The starting design was a 64-residue minibinder that lay against the helices of its target, an RNA polymerase sequence from Bacillales that may represent a single domain. All structures and outcomes reported here were computed by a prediction model, and real binding may differ.

Target sequence: MLVKRAQLGDKEAFVQLIKDMESSLYKVSKAILLSDSECLDAVQETILIAYTNLHQVREPKFFKTWITRILINECNKIRKVQTKVVKMDVYLEPSISEQREIFVDLQTAIDSLEPDLRTVITLYYYEDLSIKEIGTILNIAVGTVKSRLNRARAKLSSLIEGHKVEGRLLHE

Starting binder sequence: PKFSEKTFKKFKKMFKKTKKEYKEAKKNGSSEEYQQSLLNEIYALIVALKVYKDEKNGDFDERQ

A model of the two together, with the target as the first chain:
């Protein structure tokens, strides 16, 4: 309903569509890009492209997949000029502690995944997209999506369960 | 190495707590930075909990 209204020129319907998608678009951009400002730029450009091209959405049910594909294309354009991951946010000197226990939080473990792995795990588990939809969005074979998901899950589990030297403390 | 059940129960407890904190932060008008940090934690917990369920069920891992 919102998609069809927005296609007919209802600007308030378009604004509501974007409000409903903004946090999803931002989280997907963070899976590909590391800088918050770059993510904001990608989301803003995606909104502009969507506004101009919304008439291309033939069926409203494809809106989420359609706009997500635009976002990923914009993220890839930005990423082409990015060569290294900036680790400033994770450069945190551990507090002096006699317990010497360092807990790797869950977000840090996900952020340490390679971008290709982080992207598919985000699309599949957070965005609830199907394997087929993800293959279409990323322009990769279904088998590649599956293998990346398998590797992402294995790596994430390894980072969380085996990352600490005192990994047994996490189990207790 | 797969998520242990102990780790899953810990994340489930953290998920419930973090959702409550987010709801209160939103209601109280806490800073956008704080609200975003809670949303980031919720995102990570959703991913971990769903990964655990798939590992337990052996979804596409068995055939793929």
């Amino acid at each position: 309903m919102l998609v069809k209204r927005a296609q007919l020129g209802d600007k308030e319907a378009f604004v509501q569509l974007i409000k409903d998608m903004e946090s999803s678009l931002y989280k997907v951009s963070k899976a590909i890009l590391l800088s918050d400002s770059e993510c904001l730029d990608a989301v803003q450009e995606t909104i502009l492209i969507a506004y101009t091209n919304l008439h291309q959405v033939r069926e409203p049910k494809f809106f989420k997949t359609w706009i997500t594909r635009i976002l990923i294309n914009e993220c890839n354009k930005i990423r082409k000029v990015q060569t290294k991951v900036v680790k400033m946010d994770v450069y945190l000197e551990p507090s002096i502690s006699e317990q010497r226990e360092i807990f790797v939080d869950l977000q840090t473990a996900i952020d340490s995944l390679e971008p290709d792995l982080r992207t598919v795990i985000t699309l599949y588990y957070y965005e609830d997209l199907s394997i087929k939809e993800i293959g279409t969005i990323l322009n990769i074979a279904v088998g590649t999506v599956k293998s990346r998901l398998n590797r992402a899950r294995a790596k994430l589990s390894s980072l969380i369960e085996g990352h600490k030297v005192e990994g047994r403390l996490l189990h207790e | 190495p797969k998520f242990s059940e102990k780790t899953f129960k810990k994340f489930k407890k953290m998920f419930k707590k973090t959702k409550k904190e987010y709801k209160e932060a939103k209601k109280n008008g806490s800073s956008e930075e704080y609200q975003q940090s809670l949303l980031n934690e919720i995102y990570a917990l959703i991913v971990a909990l769903k990964v655990y369920k798939d590992e337990k069920n052996g979804d596409f891992d068995e055939r793929q």

The binder's second helix supplied most of the interface, running from the target's Lys27 past Leu106, Ile110 and Ile121 to Tyr125 and Arg153. Its first helix and N-terminal loop met the target around Phe103, Ile160 and Glu161, while Phe60, in its C-terminal loop, rested between the target's Tyr124 and Leu149. Each design carried one replacement in the binder and was compared with the baseline, the best design up to that point.

With aspartate in place of Phe60, the binder was predicted to bind more tightly. The phenylalanine had touched the target's Tyr124, Lys146, Leu149, Asn150 and Arg153, whereas the aspartate made no stable contact. The pose shifted, and the binder's Arg63 gained a hydrogen bond to the backbone of the target's Leu129. Any benefit may have come from this rearrangement, since the local contacts did not explain it. This design became the baseline.

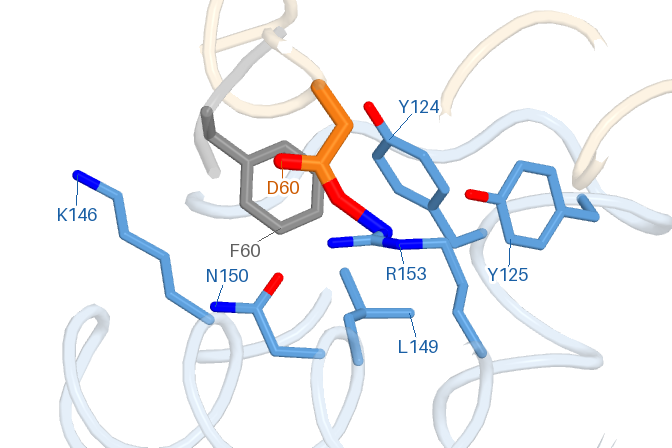
Aspartate (new side chain, orange) in place of Phe60 (old side chain, gray), with target residues including Tyr124, Leu149 and Arg153 in blue. In every panel, a dashed line is a polar contact in that particular model; only those that persist from model to model count as bonds in the text.

Valine in place of Asp54 gave a far lower predicted affinity. From the second helix, the aspartate had lain against the target's Tyr125 and formed a hydrogen bond with it. With valine, the binder could not be placed reliably, so no new contacts could be assigned. Valine cannot hydrogen bond through its side chain and is a poorer helix former than most hydrophobic residues, and either property may have mattered. Asp54 was kept.

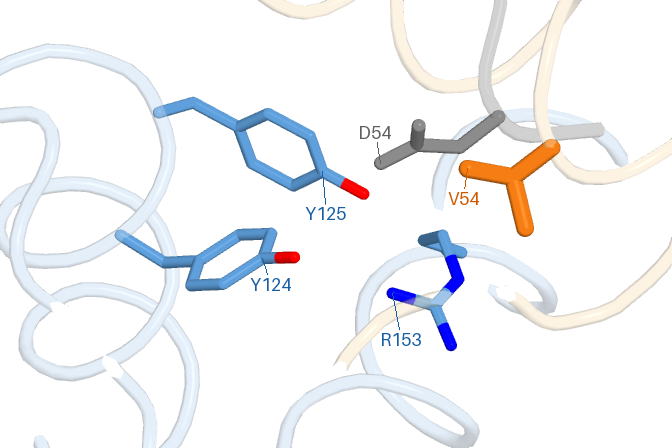
Valine in place of Asp54, shown with the target's Tyr124, Tyr125 and Arg153.

Tyrosine in place of Leu45 was favored by the calculation. At this second-helix position, leucine had reached only the target's Leu106, while tyrosine also reached Phe103. The binder's Lys10 and Phe11 gained contact with the target's Ile102, and its Met14 with Gln99, although its Val47 lost touch with Ile110. The broad ring probably covered this hydrophobic patch more fully. Tyr45 joined Asp60 in the baseline.

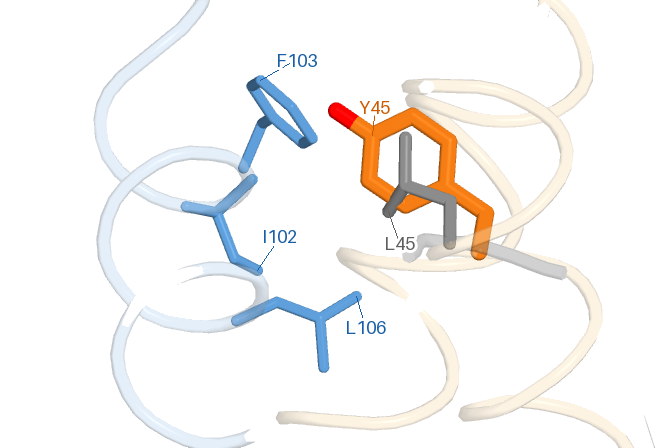
Tyrosine in place of Leu45, shown with the target's Ile102, Phe103 and Leu106.

A design with phenylalanine in place of Lys2 scored below the baseline. The lysine, in the N-terminal loop, had only grazed the target's Ser157 and Glu161. Phenylalanine leaned against Arg153 and Ser157 and made a backbone hydrogen bond to the latter, but the binder's neighboring Pro1 lost its own bond to Ser157 and its contacts with Ser158 and Glu161. The new contacts apparently came at the expense of the loop's existing fit, and the replacement was dropped.

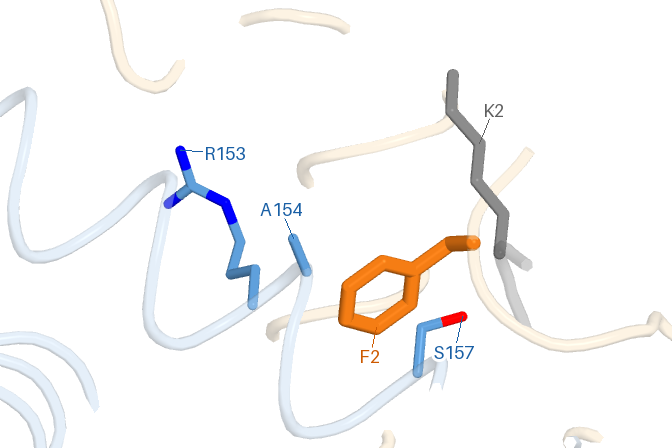
Phenylalanine in place of Lys2, shown with the target's Arg153, Ala154 and Ser157.

Leucine in place of Lys2 had a negative predicted effect. It merely brushed the target's Ser157. The binder's Pro1 again lost its hold on Ser157 and Glu161, and its Ser4 lost a hydrogen bond to Glu161, despite new contacts from its Met14 and Glu55 to the target's Arg100 and Arg153, respectively. Both hydrophobic replacements thus seemed to unsettle the loop, and Lys2 remained.

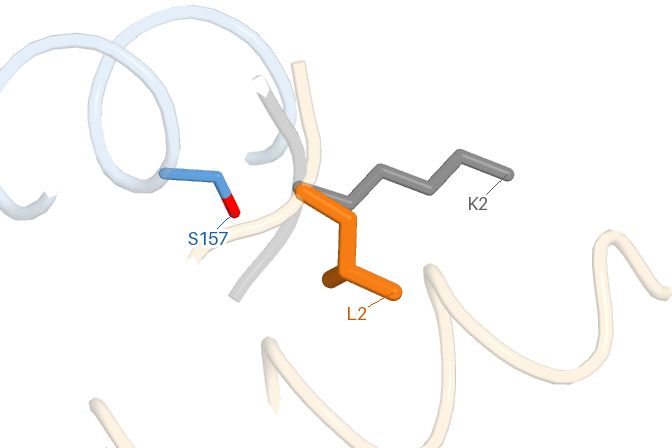
Leucine in place of Lys2, shown with the target's Ser157.

Phenylalanine in place of Glu62 raised the predicted affinity. In the C-terminal loop, the glutamate had touched the target's Ile131 and formed a salt bridge with Arg153. The ring gave up that bridge but settled among Tyr124, Ile131, Lys146, Leu149, Asn150 and Arg153, essentially the site once occupied by the binder's Phe60. The binder's Tyr43 and Ile46 also gained contact with the target's Ile110 and Tyr126, respectively. Covering nonpolar surface, including the carbon chains of lysine and arginine, probably outweighed the charge pair. Phe62 was carried forward.

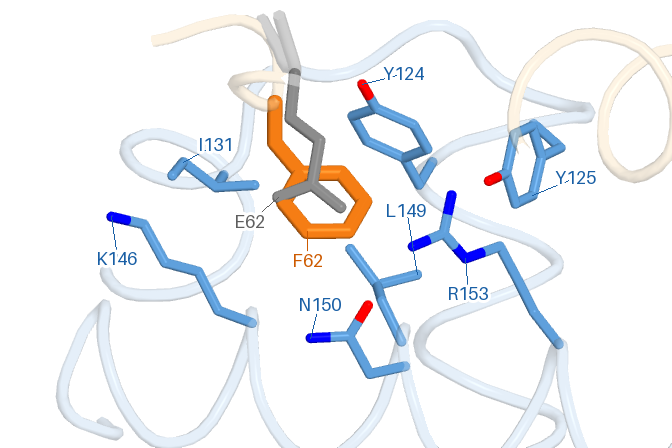
Phenylalanine in place of Glu62, shown with target residues including Tyr124, Ile131, Leu149 and Arg153.

With lysine in place of Phe62, the binder was predicted to bind more weakly. Of the site that the ring had filled, lysine kept only a glancing contact with the target's Tyr124. Farther off, the binder's Asn40 and Tyr43 lost hydrogen bonds to the target's Lys27 and Thr122, respectively. A flexible, positive side chain was probably ill suited to a partly hydrophobic site bordered by the target's Lys146 and Arg153. Phe62 stayed.

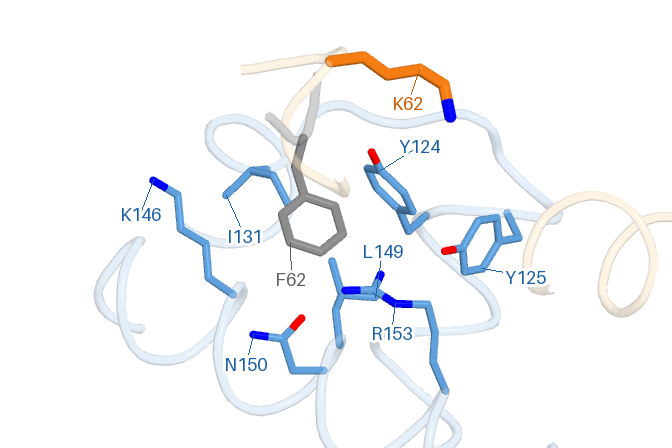
Lysine in place of Phe62, shown with target residues including Tyr124, Lys146 and Arg153.

Valine in place of Phe3 left the predicted affinity about the same. The smaller side chain retained the target's Ser157 and Ile160 but no longer reached Leu156. The binder's Pro1 also lost its backbone hydrogen bond to Ser157, suggesting that this bond alone had not explained the results at position 2. A full ring appeared dispensable in this part of the N-terminal loop, but the baseline was unchanged.

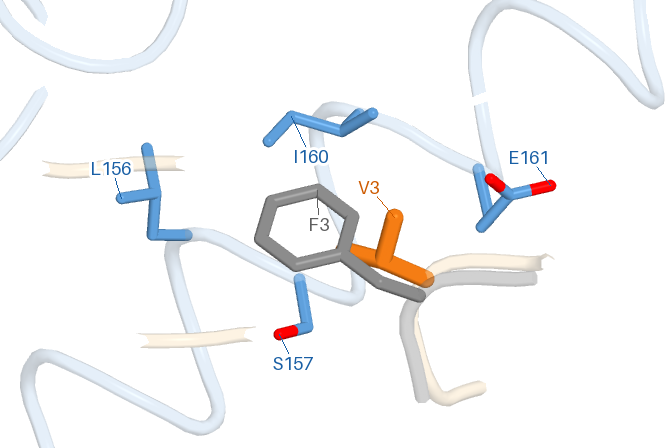
Valine in place of Phe3, shown with the target's Leu156, Ser157 and Ile160.

Serine in place of Phe62 was disfavored by the calculation. It made no lasting contact with the site around the target's Tyr124 and Leu149. The binder's Asp54 also lost its salt bridge with the target's Arg153, and its Arg63 lost a backbone hydrogen bond to Tyr124. As with glutamate and lysine, a polar side chain left the site largely unfilled, which suggested that the ring helped anchor this end of the binder. It was retained.

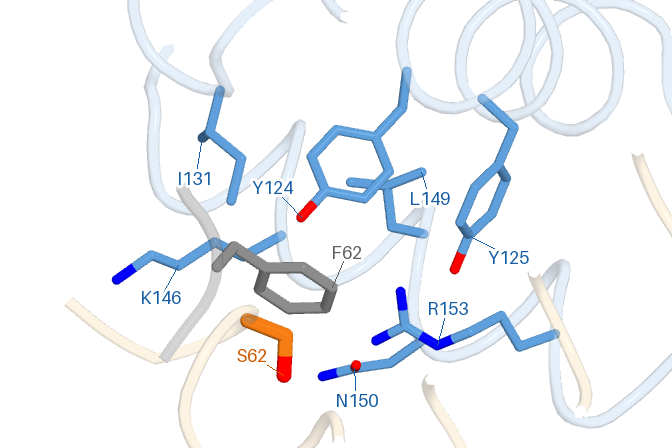
Serine in place of Phe62, shown with target residues including Tyr124, Ile131 and Leu149.

Phenylalanine in place of Lys50 lowered the predicted affinity. From the second helix, the lysine had rested against the target's Tyr125, hydrogen bonded to its backbone and formed a salt bridge with Asp128. The ring preserved only the nonpolar contact with Tyr125. Leaving a backbone group and an acid without their partner may have contributed to the decline, and Lys50 was kept.

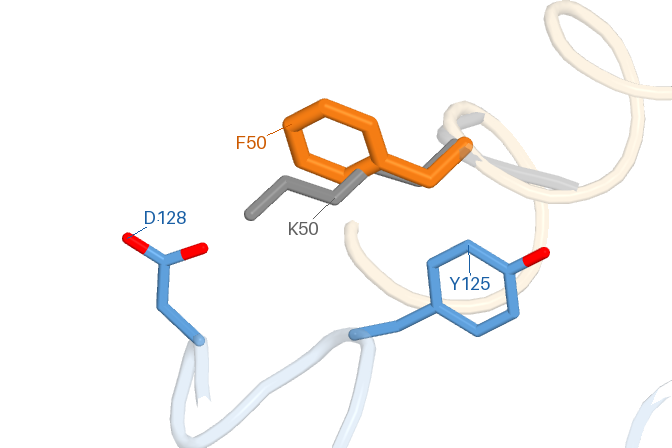
Phenylalanine in place of Lys50, shown with the target's Tyr125 and Asp128.

A design with serine in place of Val51 scored far below the baseline. The valine, also in the second helix, had sat against the target's Tyr125 and Arg153, while serine touched Tyr125 alone. The salt bridge from the binder's Asp54 to Arg153 disappeared, as did a hydrogen bond from its Ser4 to the target's Glu161. Valine probably both filled a nonpolar space and steadied the arginine for the nearby charge pair. The replacement was not adopted.

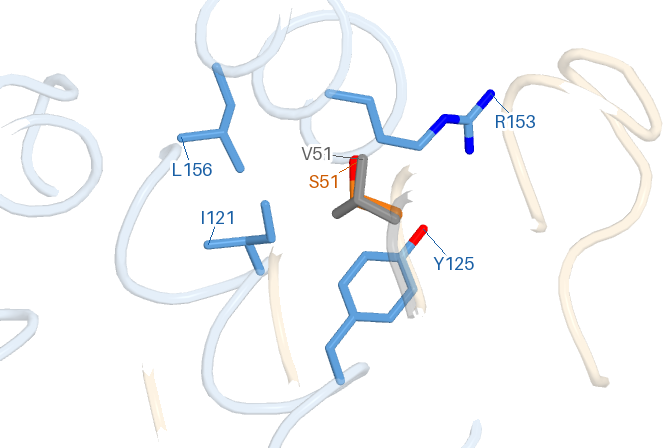
Serine in place of Val51, shown with the target's Ile121, Tyr125, Arg153 and Leu156.

The calculation was essentially indifferent to alanine in place of Ser4. The serine had made hydrogen bonds to the target's Glu161 through both its backbone and its side chain, and alanine kept the backbone bond. The hydroxyl therefore seemed to add little, perhaps because water competes readily for such bonds in a terminal loop. The baseline kept Ser4.

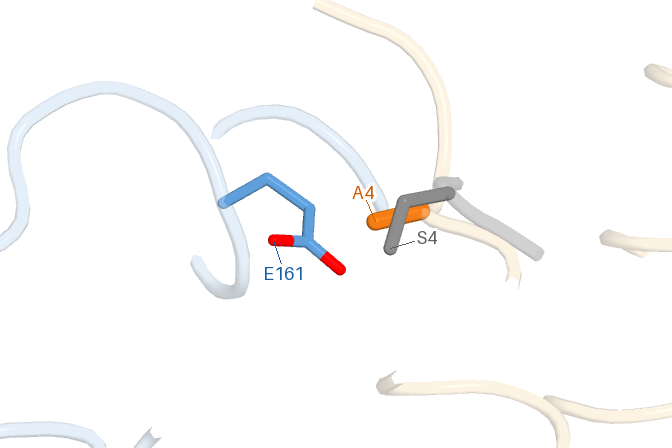
Alanine in place of Ser4, shown with the target's Glu161.

With isoleucine in place of Phe3, the design scored about level with the baseline. Like valine, isoleucine held the target's Ser157 and Ile160 and gave up Leu156, and the binder's Pro1 again lost its bond to Ser157. Hydrophobic side chains of several sizes apparently served equally well here, and Phe3 remained.

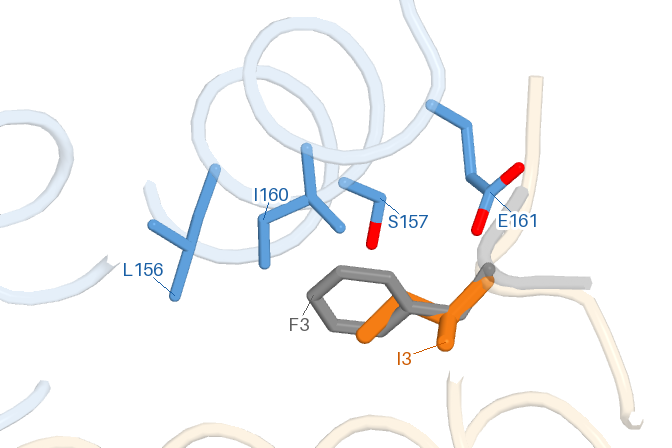
Isoleucine in place of Phe3, shown with the target's Leu156, Ser157 and Ile160.

For methionine in place of Tyr45, the predicted effect was negative. The tyrosine had spanned the target's Phe103 and Leu106, but methionine only skimmed Leu106. Together with the earlier leucine, this suggested that hydrophobicity alone was insufficient and that the reach and flat face of a ring suited the patch. Tyr45 was retained.

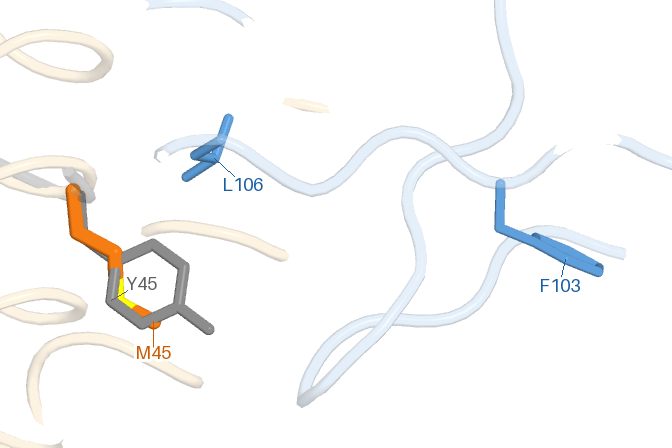
Methionine in place of Tyr45, shown with the target's Phe103 and Leu106.

With phenylalanine in place of Lys10, the binder was predicted to bind much more weakly. Both side chains touched the target's Ile102 from the first helix, and the only contact lost was between the binder's Pro1 and the target's Glu161. The contacts did not account for so large a decline. Lysine's charge may have suited the nearby acidic Glu166 and Glu172 of the target, although it formed no salt bridge with them. Lys10 stayed.

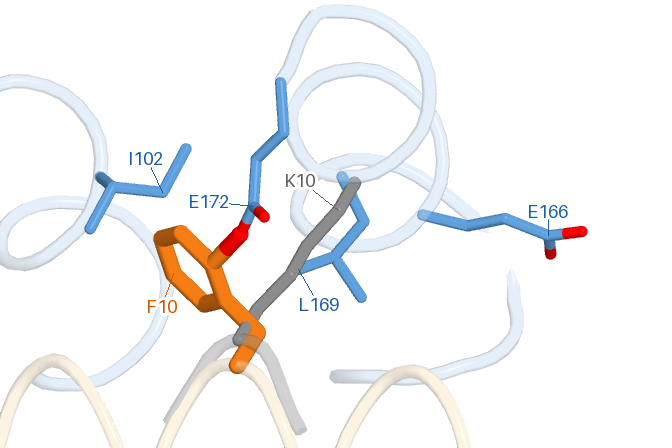
Phenylalanine in place of Lys10, shown with the target's Ile102, Glu166, Leu169 and Glu172.

Arginine in place of Glu21 gave a lower predicted affinity. The glutamate, in the first helix, had formed a salt bridge with the target's Arg100, whereas arginine found no steady partner. Reversing the charge presumably exchanged attraction for repulsion, and Glu21 was kept.

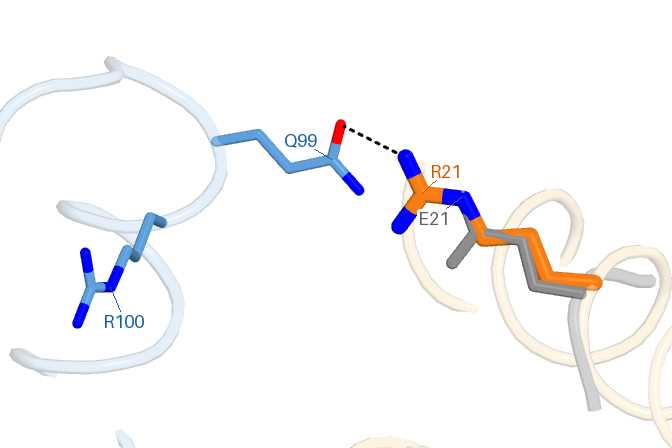
Arginine in place of Glu21, shown with the target's Gln99 and Arg100.

A design with arginine in place of Lys50 scored below the baseline. Arginine reproduced all of lysine's interactions with the target's Tyr125 and Asp128, so the local contacts offered no explanation. Elsewhere, the binder's Tyr43 lost contact with the target's Ile110, and its Lys10 came close to the like-charged Lys164 of the target. Taken with the phenylalanine result, this suggested that shape mattered at position 50 as well as charge. Lysine remained.

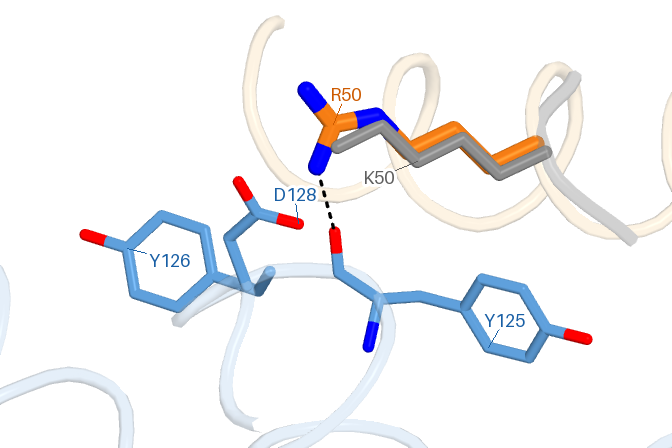
Arginine in place of Lys50, shown with the target's Tyr125, Tyr126 and Asp128.

The calculation disfavored methionine in place of Tyr43. This second-helix tyrosine had contacted the target's Lys27, Ile110, Thr122 and Tyr126, with a hydrogen bond to Thr122. Methionine retained only Lys27 and Tyr126, and the binder's Asn40 lost its hydrogen bond to Lys27. The site probably benefited from a ring tipped with a hydroxyl, though the two features were removed together. Tyr43 was kept.

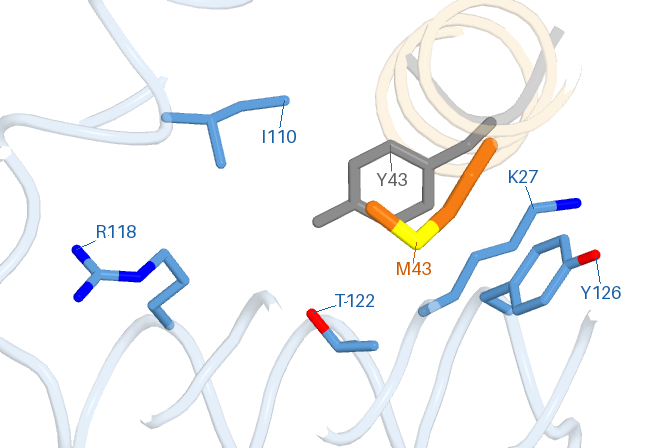
Methionine in place of Tyr43, shown with target residues including Lys27, Ile110, Thr122 and Tyr126.

With threonine in place of Glu41, the predicted affinity fell. The glutamate had extended from the second helix to lie against the target's Arg100 and Phe103, forming a salt bridge with the arginine. Threonine made no persistent contact, probably because it lacked both the length and the charge, and the binder's Asn40 and Tyr43 lost their links to the target's Lys27 and Ile110, respectively. Glu41 remained.

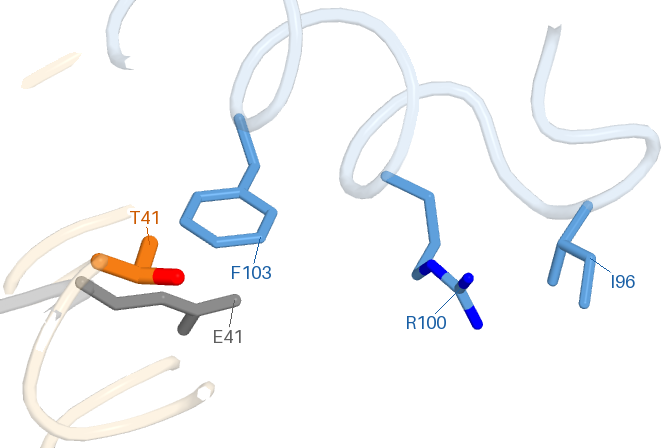
Threonine in place of Glu41, shown with the target's Ile96, Arg100 and Phe103.

The best design overall combined tyrosine in place of Leu45, aspartate in place of Phe60 and phenylalanine in place of Glu62. It scored far above the starting design, and its interface was modelled with confidence.

Final binder sequence: PKFSEKTFKKFKKMFKKTKKEYKEAKKNGSSEEYQQSLLNEIYAYIVALKVYKDEKNGDDDFRQ

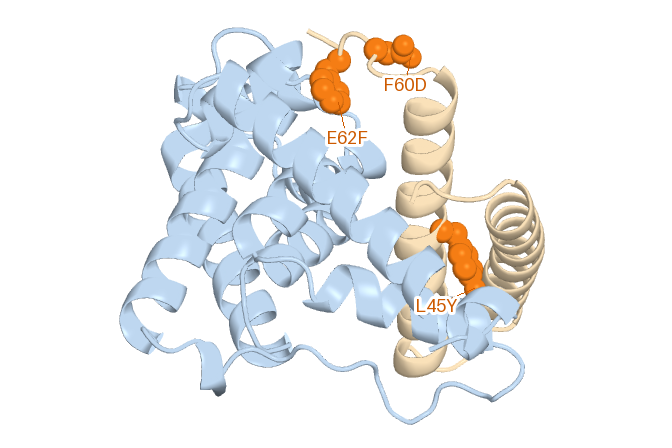
The final complex, with the target in pale blue, the binder in pale orange and the side chains that differ from the start as orange spheres.

Against this target, the predictions favored an interface carried by the binder's second helix and C-terminal loop. Aromatic side chains were preferred at three binder positions: tyrosine at 43 by the target's Ile110 and Thr122, tyrosine at 45 over Phe103 and Leu106, and phenylalanine at 62 among Tyr124, Ile131 and Leu149, with aspartate at 60. Around the target's Tyr125, the predictions favored the binder's compact, nonpolar Val51, flanked by Lys50 facing the target's Asp128 and Asp54 facing its Arg153. They also favored acidic side chains at binder positions 21 and 41, opposite the target's Arg100, while position 3 tolerated smaller hydrophobic residues and position 4 could spare its hydroxyl. They weighed against hydrophobic replacements for the binder's Lys2, against losing its interface rings at 43, 45 and 62, and against even arginine at 50. The largest predicted penalties came from valine at 54, serine at 51 and phenylalanine at 10.